# Reading a nanobody interface on an archaeal methyltransferase

An aspartate projects from a helix of our target, and a loop of the starting nanobody gathers around it with hydrogen bonds. The target is a class I SAM-dependent methyltransferase from Archaea.

Target sequence: MDYDIIFNSYNSLHEEEQLKKLDLISAFLKVNKSDKLLDIGSGTGISTDFFDCFSVGIDPSFNMLRLSKGYRINAFAESLPFKDNSFDIILALTSIHNFNNVDLAIEEIKRISKTNSKIVITLLKKSPKFSSIKKKLLSNFKFKTLEEERDVIFYKI

Starting binder: QVQLQESGGGLVQAGGSLRLSCAASGRTGLLVNYGWFRQAPGKEREFVAAVFWESGNTYNADSVKGRFTISRDNAKNTVSLQMNSLKPEDTAVYYCAAGRRAKLSEDGYDYWGQGTQVTVSS

Co-folded model of the target and the binder:
Amino acid sequence: MDYDIIFNSYNSLHEEEQLKKLDLISAFLKVNKSDKLLDIGSGTGISTDFFDCFSVGIDPSFNMLRLSKGYRINAFAESLPFKDNSFDIILALTSIHNFNNVDLAIEEIKRISKTNSKIVITLLKKSPKFSSIKKKLLSNFKFKTLEEERDVIFYKI
Amino acid sequence: QVQLQESGGGLVQAGGSLRLSCAASGRTGLLVNYGWFRQAPGKEREFVAAVFWESGNTYNADSVKGRFTISRDNAKNTVSLQMNSLKPEDTAVYYCAAGRRAKLSEDGYDYWGQGTQVTVSS
Repeated sequence: MDYDIIFNSYNSLHEEEQLKKLDLISAFLKVNKSDKLLDIGSGTGISTDFFDCFSVGIDPSFNMLRLSKGYRINAFAESLPFKDNSFDIILALTSIHNFNNVDLAIEEIKRISKTNSKIVITLLKKSPKFSSIKKKLLSNFKFKTLEEERDVIFYKI
Repeated sequence: QVQLQESGGGLVQAGGSLRLSCAASGRTGLLVNYGWFRQAPGKEREFVAAVFWESGNTYNADSVKGRFTISRDNAKNTVSLQMNSLKPEDTAVYYCAAGRRAKLSEDGYDYWGQGTQVTVSS
């Protein structure tokens, strides 16, 4: 079986799952064209490009970034290459369970977020780190939650 | 890849109603945003209404708010536009459109139908 066929089929299923989550998120995340959005763990860019505003995608995987378009930076969530108070919206879909140090990533998210920023982070329910990451998220932010098929969506808007 | 087919257009008297339908086929799993646009003779194509598939959220242009209702049917993979209290100014070709972005301008939609004529006589 051709590896490219398997890889493309896998990507299609993940893109559909991401788009379903984004559709649900759009019900409560209102975005203005003047907003600046950071997408942490952007992968192929589906989530980065979804909303109608200026956006930047961050992913540590060079191979995933090659598949995406737009403003993309190869970086880790624990060391974001941005000034303090740079973004109106922070989005991290199904990516936080892959971070090397969630505590450092949360501190970076706080640092680069503007006052009254909107933050949406989704966490895979089947992750072995689910409980520990959920605890860290809820202790650092006043999140509301919405459960969907694969993830819990944590949001502050 | 994706095909969109409109139906339900026609001639109606002012004050009347019509229901447009848009059937989507092909690889629709990557579509989120389904919209209706219209173009009157000599004018730019303009946004009418949109529905987001999973959430069911709807948006209407101010000119049709309260008169037009967009809806979706998961089982039939169709989107409908119920048009009530029709005015001669609603006369246009109506286009179904679909895309993967939360953007309501024309460039937010990747696929377009061929259009269906709606004519409202006084």

Every structure and binding outcome here is computed rather than measured. Numbering runs sequentially along each chain, not by an antibody scheme.

That aspartate is target D23, held by W53, E54 and S55 in the binder's CDR2 loop. CDR1 lies along the same helix, while CDR3 reaches target D49, F50 and D52. Each step edits the current lead, the best binder so far.

## Step 1: R to M at position 100

Binder R100, in CDR3, rests against target L19. True or false: methionine here would boost affinity.

Prediction: False; modelled affinity drops sharply. No reliable pose emerges to show why, and the starting design remains the current lead.

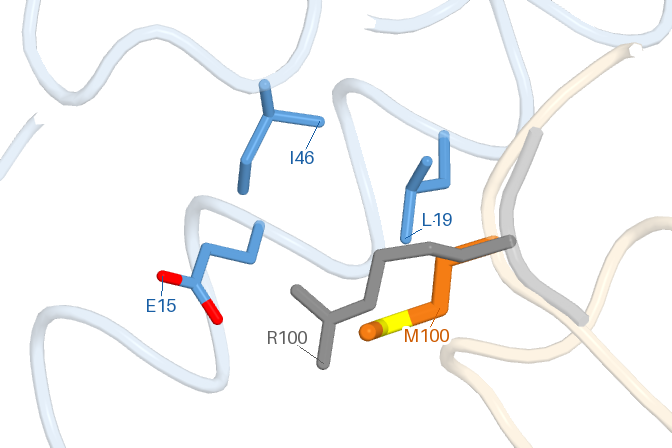
R to M at position 100 near target E15, L19 and I46, with the old side chain gray, the new one orange and target residues blue. These views use one predicted model apiece and draw its polar contacts as dashes; a bond that most other predictions lack is treated as absent in the text.

## Step 2: A to K at position 102

Binder A102 touches target F50, and their backbones share a hydrogen bond. Would the lysine variant bind less well than the current lead?

Prediction: Yes, it is expected to bind far less well. Its placement is uncertain, but a charge beside target F50 and F51 may be costly to bury.

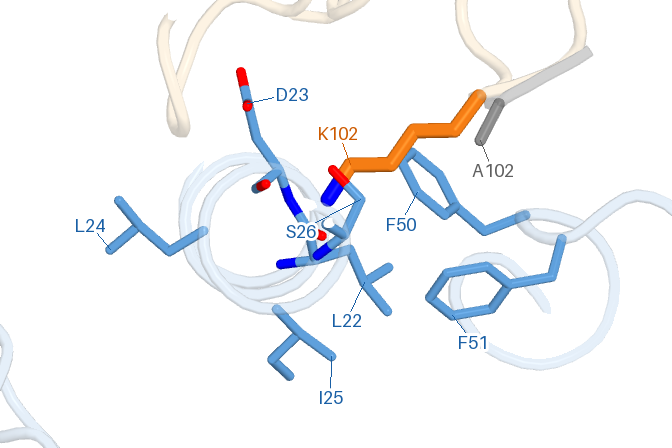
A to K at position 102, overlaid on the earlier pose near target S26, F50 and F51.

## Step 3: L to Q at position 30, K to E at position 103

Binder L30 lies against target E15, E16 and L19, while binder K103 forms a salt bridge with target D52. Would these edits strengthen the grip?

Prediction: No, the computed grip weakens greatly, leaving no dependable pose. Glutamine is more polar than leucine, and glutamate could repel D52; either might be responsible.

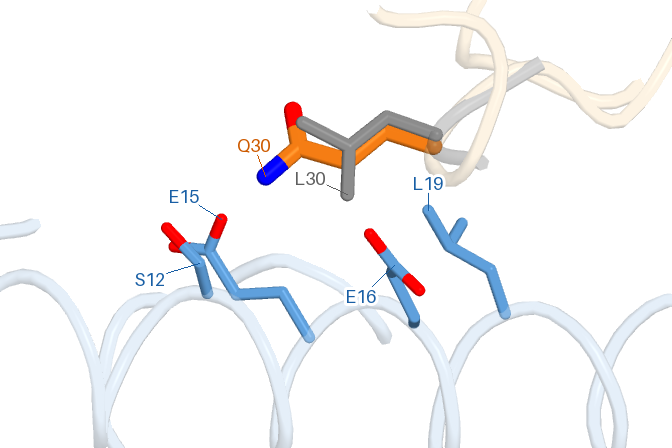
L to Q at position 30, overlaid on the earlier pose near target E15, E16 and L19.

## Step 4: K to R at position 103

Binder K103 pairs with target D52. Would arginine, also positive, likely compromise the hold?

Prediction: Yes, the modelled hold weakens. The salt bridge survives, but binder R101 trades its hydrogen bond to the target's D49 backbone for simple contact. The bulkier group may nudge CDR3 out of position.

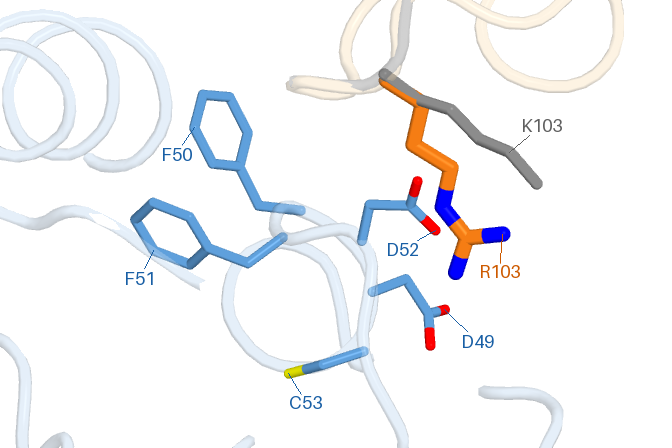
K to R at position 103, with target D49, F50 and D52.

## Step 5: W to F at position 53, N to D at position 57

In CDR2, W53 hydrogen bonds through its backbone to target D23, and N57 touches target A27. What do these edits do to affinity?

Prediction: They greatly reduce computed affinity, and the pose becomes uncertain. Another acid near D23 may be unwelcome, or the smaller ring may support the loop poorly.

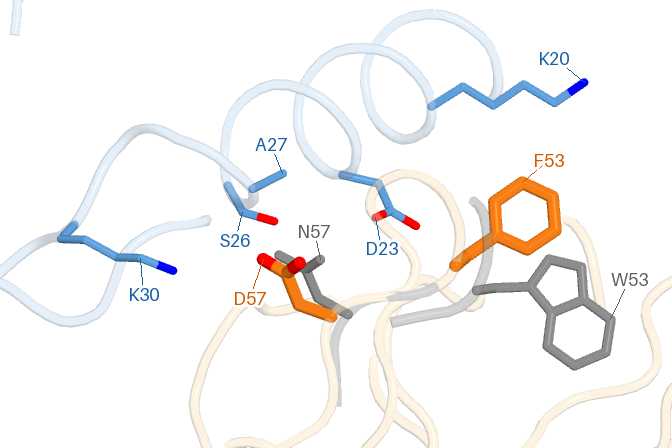
W to F at position 53 and N to D at position 57, overlaid on the earlier pose near target D23 and A27.

## Step 6: G to K at position 29, L to Y at position 30

In CDR1, G29 grazes target E16, and L30 covers target E15, E16 and L19. Does enlarging both affect binding?

Prediction: It seems to: predicted binding weakens severely. Without a trustworthy pose, we can only suspect that tyrosine crowds the helix or that losing glycine strains the loop.

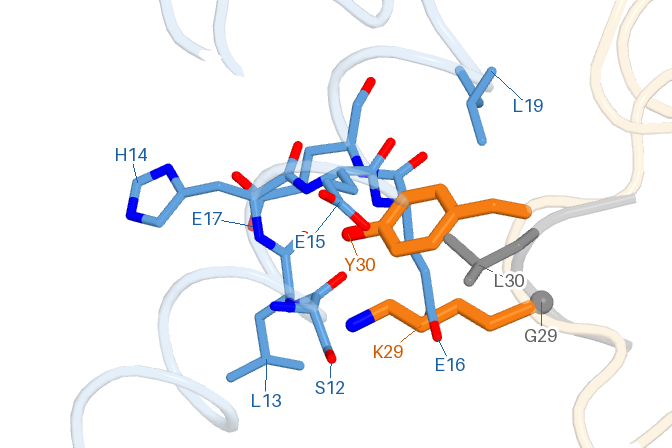
G to K at position 29 and L to Y at position 30, overlaid on the earlier pose near target E15, E16 and L19.

## Step 7: S to P at position 55

Binder S55 hydrogen bonds to target D23 through both backbone and side chain. True or false: proline would boost affinity.

Prediction: False; expected affinity falls steeply, and no convincing pose remains. Proline has neither a backbone NH nor a hydroxyl, so it probably dismantles part of the cradle around D23.

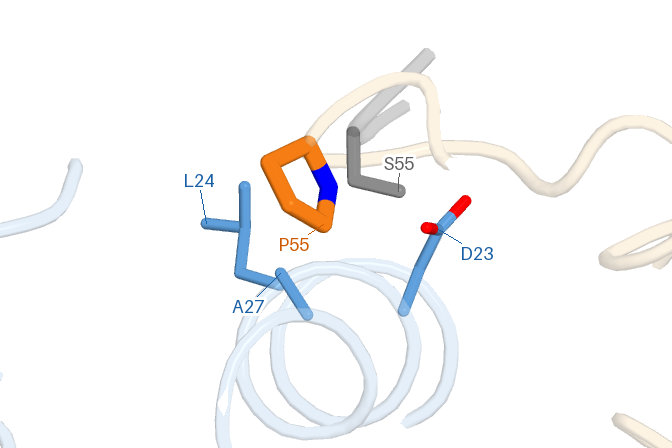
S to P at position 55, overlaid on the earlier pose near target D23, L24 and A27.

## Step 8: V to L at position 32

Binder V32 nestles among target L19, D23 and F50. Would the leucine variant bind less well?

Prediction: Yes, far less well in the model. The complex cannot be placed reliably, but this space may be too snug for a longer, differently branched side chain.

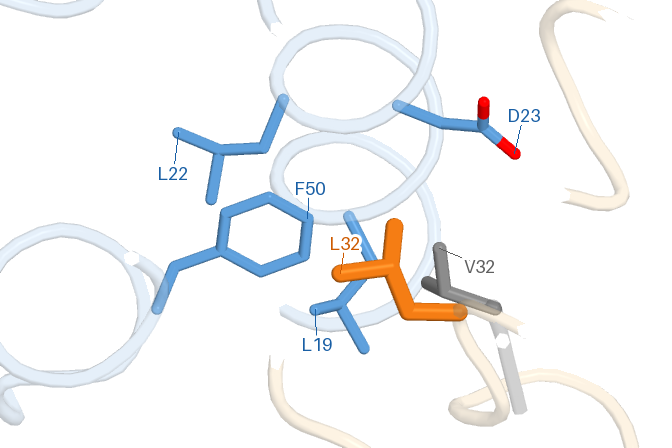
V to L at position 32, overlaid on the earlier pose near target L19, D23 and F50.

## Step 9: F to M at position 52

Binder F52, in CDR2, presses against target S26. Would methionine strengthen the grip?

Prediction: Yes, predicted binding strengthens, and this variant becomes the current lead. M52 only brushes target D23 and S26, so added contact does not explain the gain. Perhaps a flexible chain lets the loop settle more comfortably than a rigid ring does.

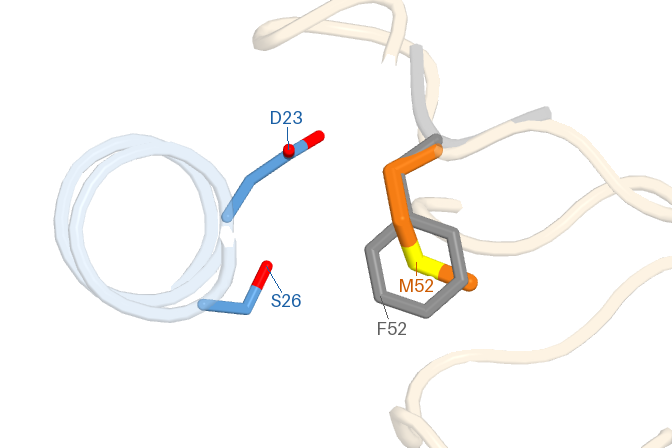
F to M at position 52, with target D23 and S26.

## Step 10: G to T at position 29

Binder G29 scarcely reaches target E16. Would threonine likely compromise the hold?

Prediction: Yes, the computed hold loosens. Yet T29 rests against E16 and hydrogen bonds to it. The contacts do not explain the loss, though a branched residue may suit this stretch of backbone poorly.

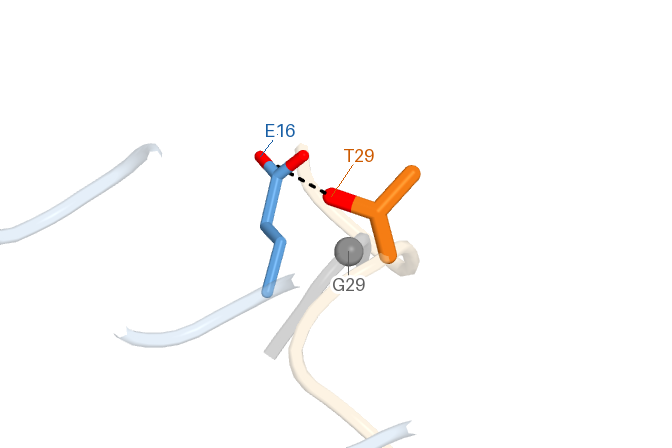
G to T at position 29, with target E16.

## Step 11: S to T at position 105

Binder S105, in CDR3, makes no lasting contact with the target. What does threonine do to affinity?

Prediction: It leaves modelled affinity about the same, and the edit is not kept. T105 makes no steady contact either, which probably explains why its extra methyl matters little.

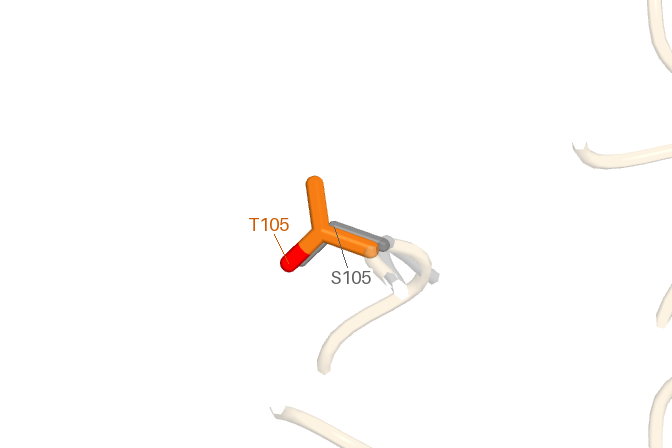
S to T at position 105, with no target residue near enough to draw.

## Step 12: G to K at position 29, K to Y at position 103

In the current lead, G29 skims target E16, and K103 simply leans on target D52. Do these edits affect binding?

Prediction: They don't appear to; predicted binding stays level, and neither is kept. Binder K29 meets target E16, while binder Y103 spreads over target F50, F51 and D52. A positive charge at 103 may be dispensable, although the edits could offset each other.

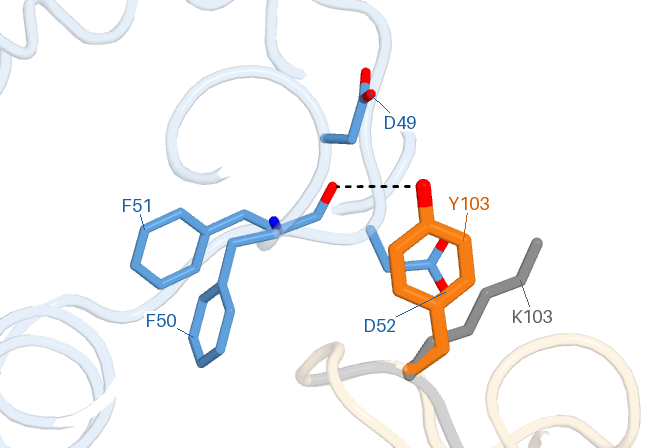
K to Y at position 103, with target F50, F51 and D52.

## Step 13: A to F at position 102

Binder A102 offers target F50 a methyl group and a backbone hydrogen bond. True or false: phenylalanine would boost affinity.

Prediction: True; computed affinity rises, and F102 joins M52 in the current lead. The backbone bond persists, and the ring contacts target S26, F50 and F51. Binder S55 also gains contact with target L24, and binder R100 with target I46. Given lysine's result, there seems to be room here for bulk, provided it is nonpolar.

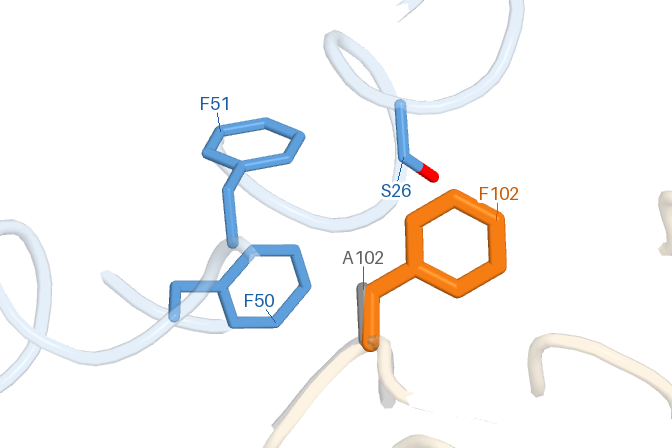
A to F at position 102, with target S26, F50 and F51.

## Step 14: R to D at position 100

Binder R100 now sits against target I46. Would the aspartate variant bind less well than the current lead?

Prediction: Yes, it is expected to bind less well. D100 only grazes target L19 and F50. Binder R101 touches F50 but loses its bond to the target's D49 backbone, while binder R27 gains a hydrogen bond to target S12. A short acid probably covers this largely hydrophobic patch poorly.

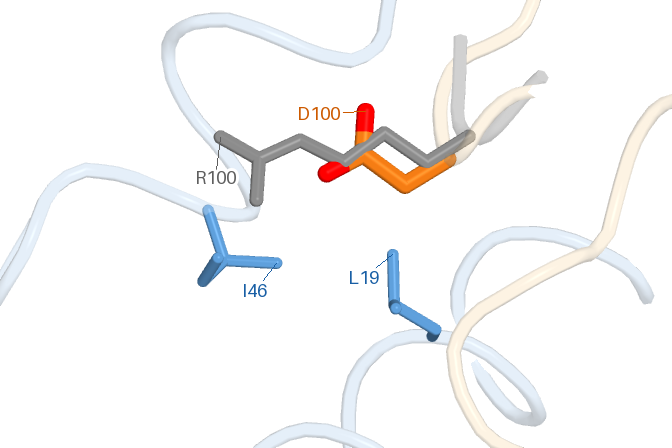
R to D at position 100, with target L19 and I46.

## Step 15: E to Y at position 54, R to W at position 100

Binder E54 touches target D23 and L24, its backbone bonding to D23, while binder R100 meets target I46. Would these aromatic replacements strengthen the grip?

Prediction: Yes, modelled binding strengthens, and both enter the current lead. Y54 keeps the backbone bond and lies against target K20 and D23; W100 spans target L19, I46 and D49. Removing an acid beside D23 may help, and a broad ring may cover what methionine and aspartate could not. Neither edit is tested alone, so the credit stays undivided.

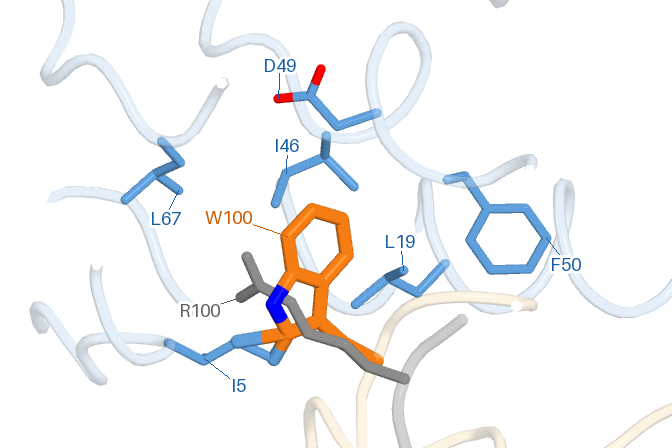
R to W at position 100, with target L19, I46, D49 and F50.

## Step 16: M to I at position 52

Binder M52 now rests on target D23. Would isoleucine likely compromise the hold?

Prediction: Yes, the predicted hold weakens greatly, so methionine stays. I52 still touches D23, but binder S55 loses its packing against that residue. This small change hardly explains so large a loss; branching near the backbone may distort CDR2.

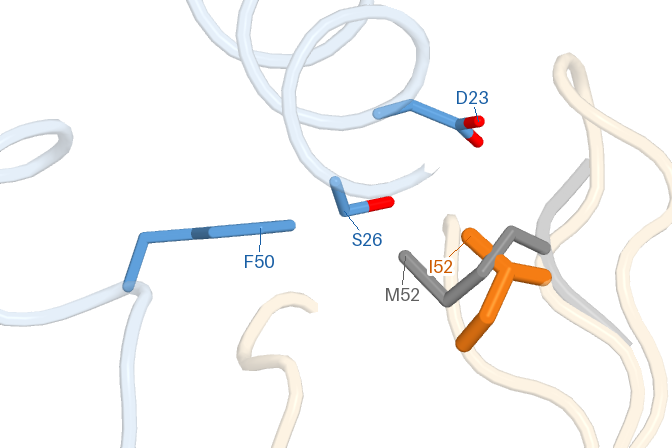
M to I at position 52, with target D23, S26 and F50.

## What does this target want?

The best design comes from step 15 and is predicted to bind far better than the start, with a confidently modelled interface. It carries F to M at position 52, E to Y at position 54, R to W at position 100 and A to F at position 102.

Final binder: QVQLQESGGGLVQAGGSLRLSCAASGRTGLLVNYGWFRQAPGKEREFVAAVMWYSGNTYNADSVKGRFTISRDNAKNTVSLQMNSLKPEDTAVYYCAAGWRFKLSEDGYDYWGQGTQVTVSS

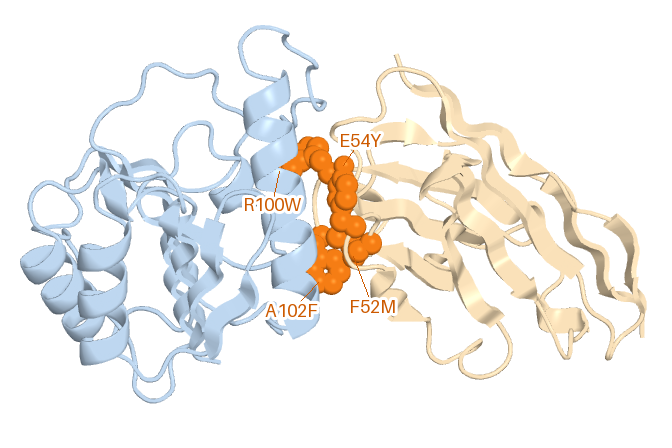
The final complex, with the target pale blue, the binder pale orange and side chains that differ from the start as orange spheres.

The predictions favor a CDR2 that cradles target D23 with the backbone of binder positions 53 to 55 and the hydroxyl of S55, alongside a flexible methionine at 52. They also favor hydrophobic cover nearby: binder L30 and a compact V32 over target L19, and an aromatic ring at 102 against target F50 and F51, with the backbone bond to F50 intact. Tryptophan at 100 and tyrosine at 54 are favored as a pair.

In the binder, the predictions argue against proline at 55, isoleucine at 52, leucine at 32, lysine at 102, and methionine or aspartate at 100. Threonine at 29 and arginine at 103 also fare worse, although one adds a hydrogen bond and the other preserves a salt bridge. On this surface, a side chain's shape appears to matter as much as its chemical class.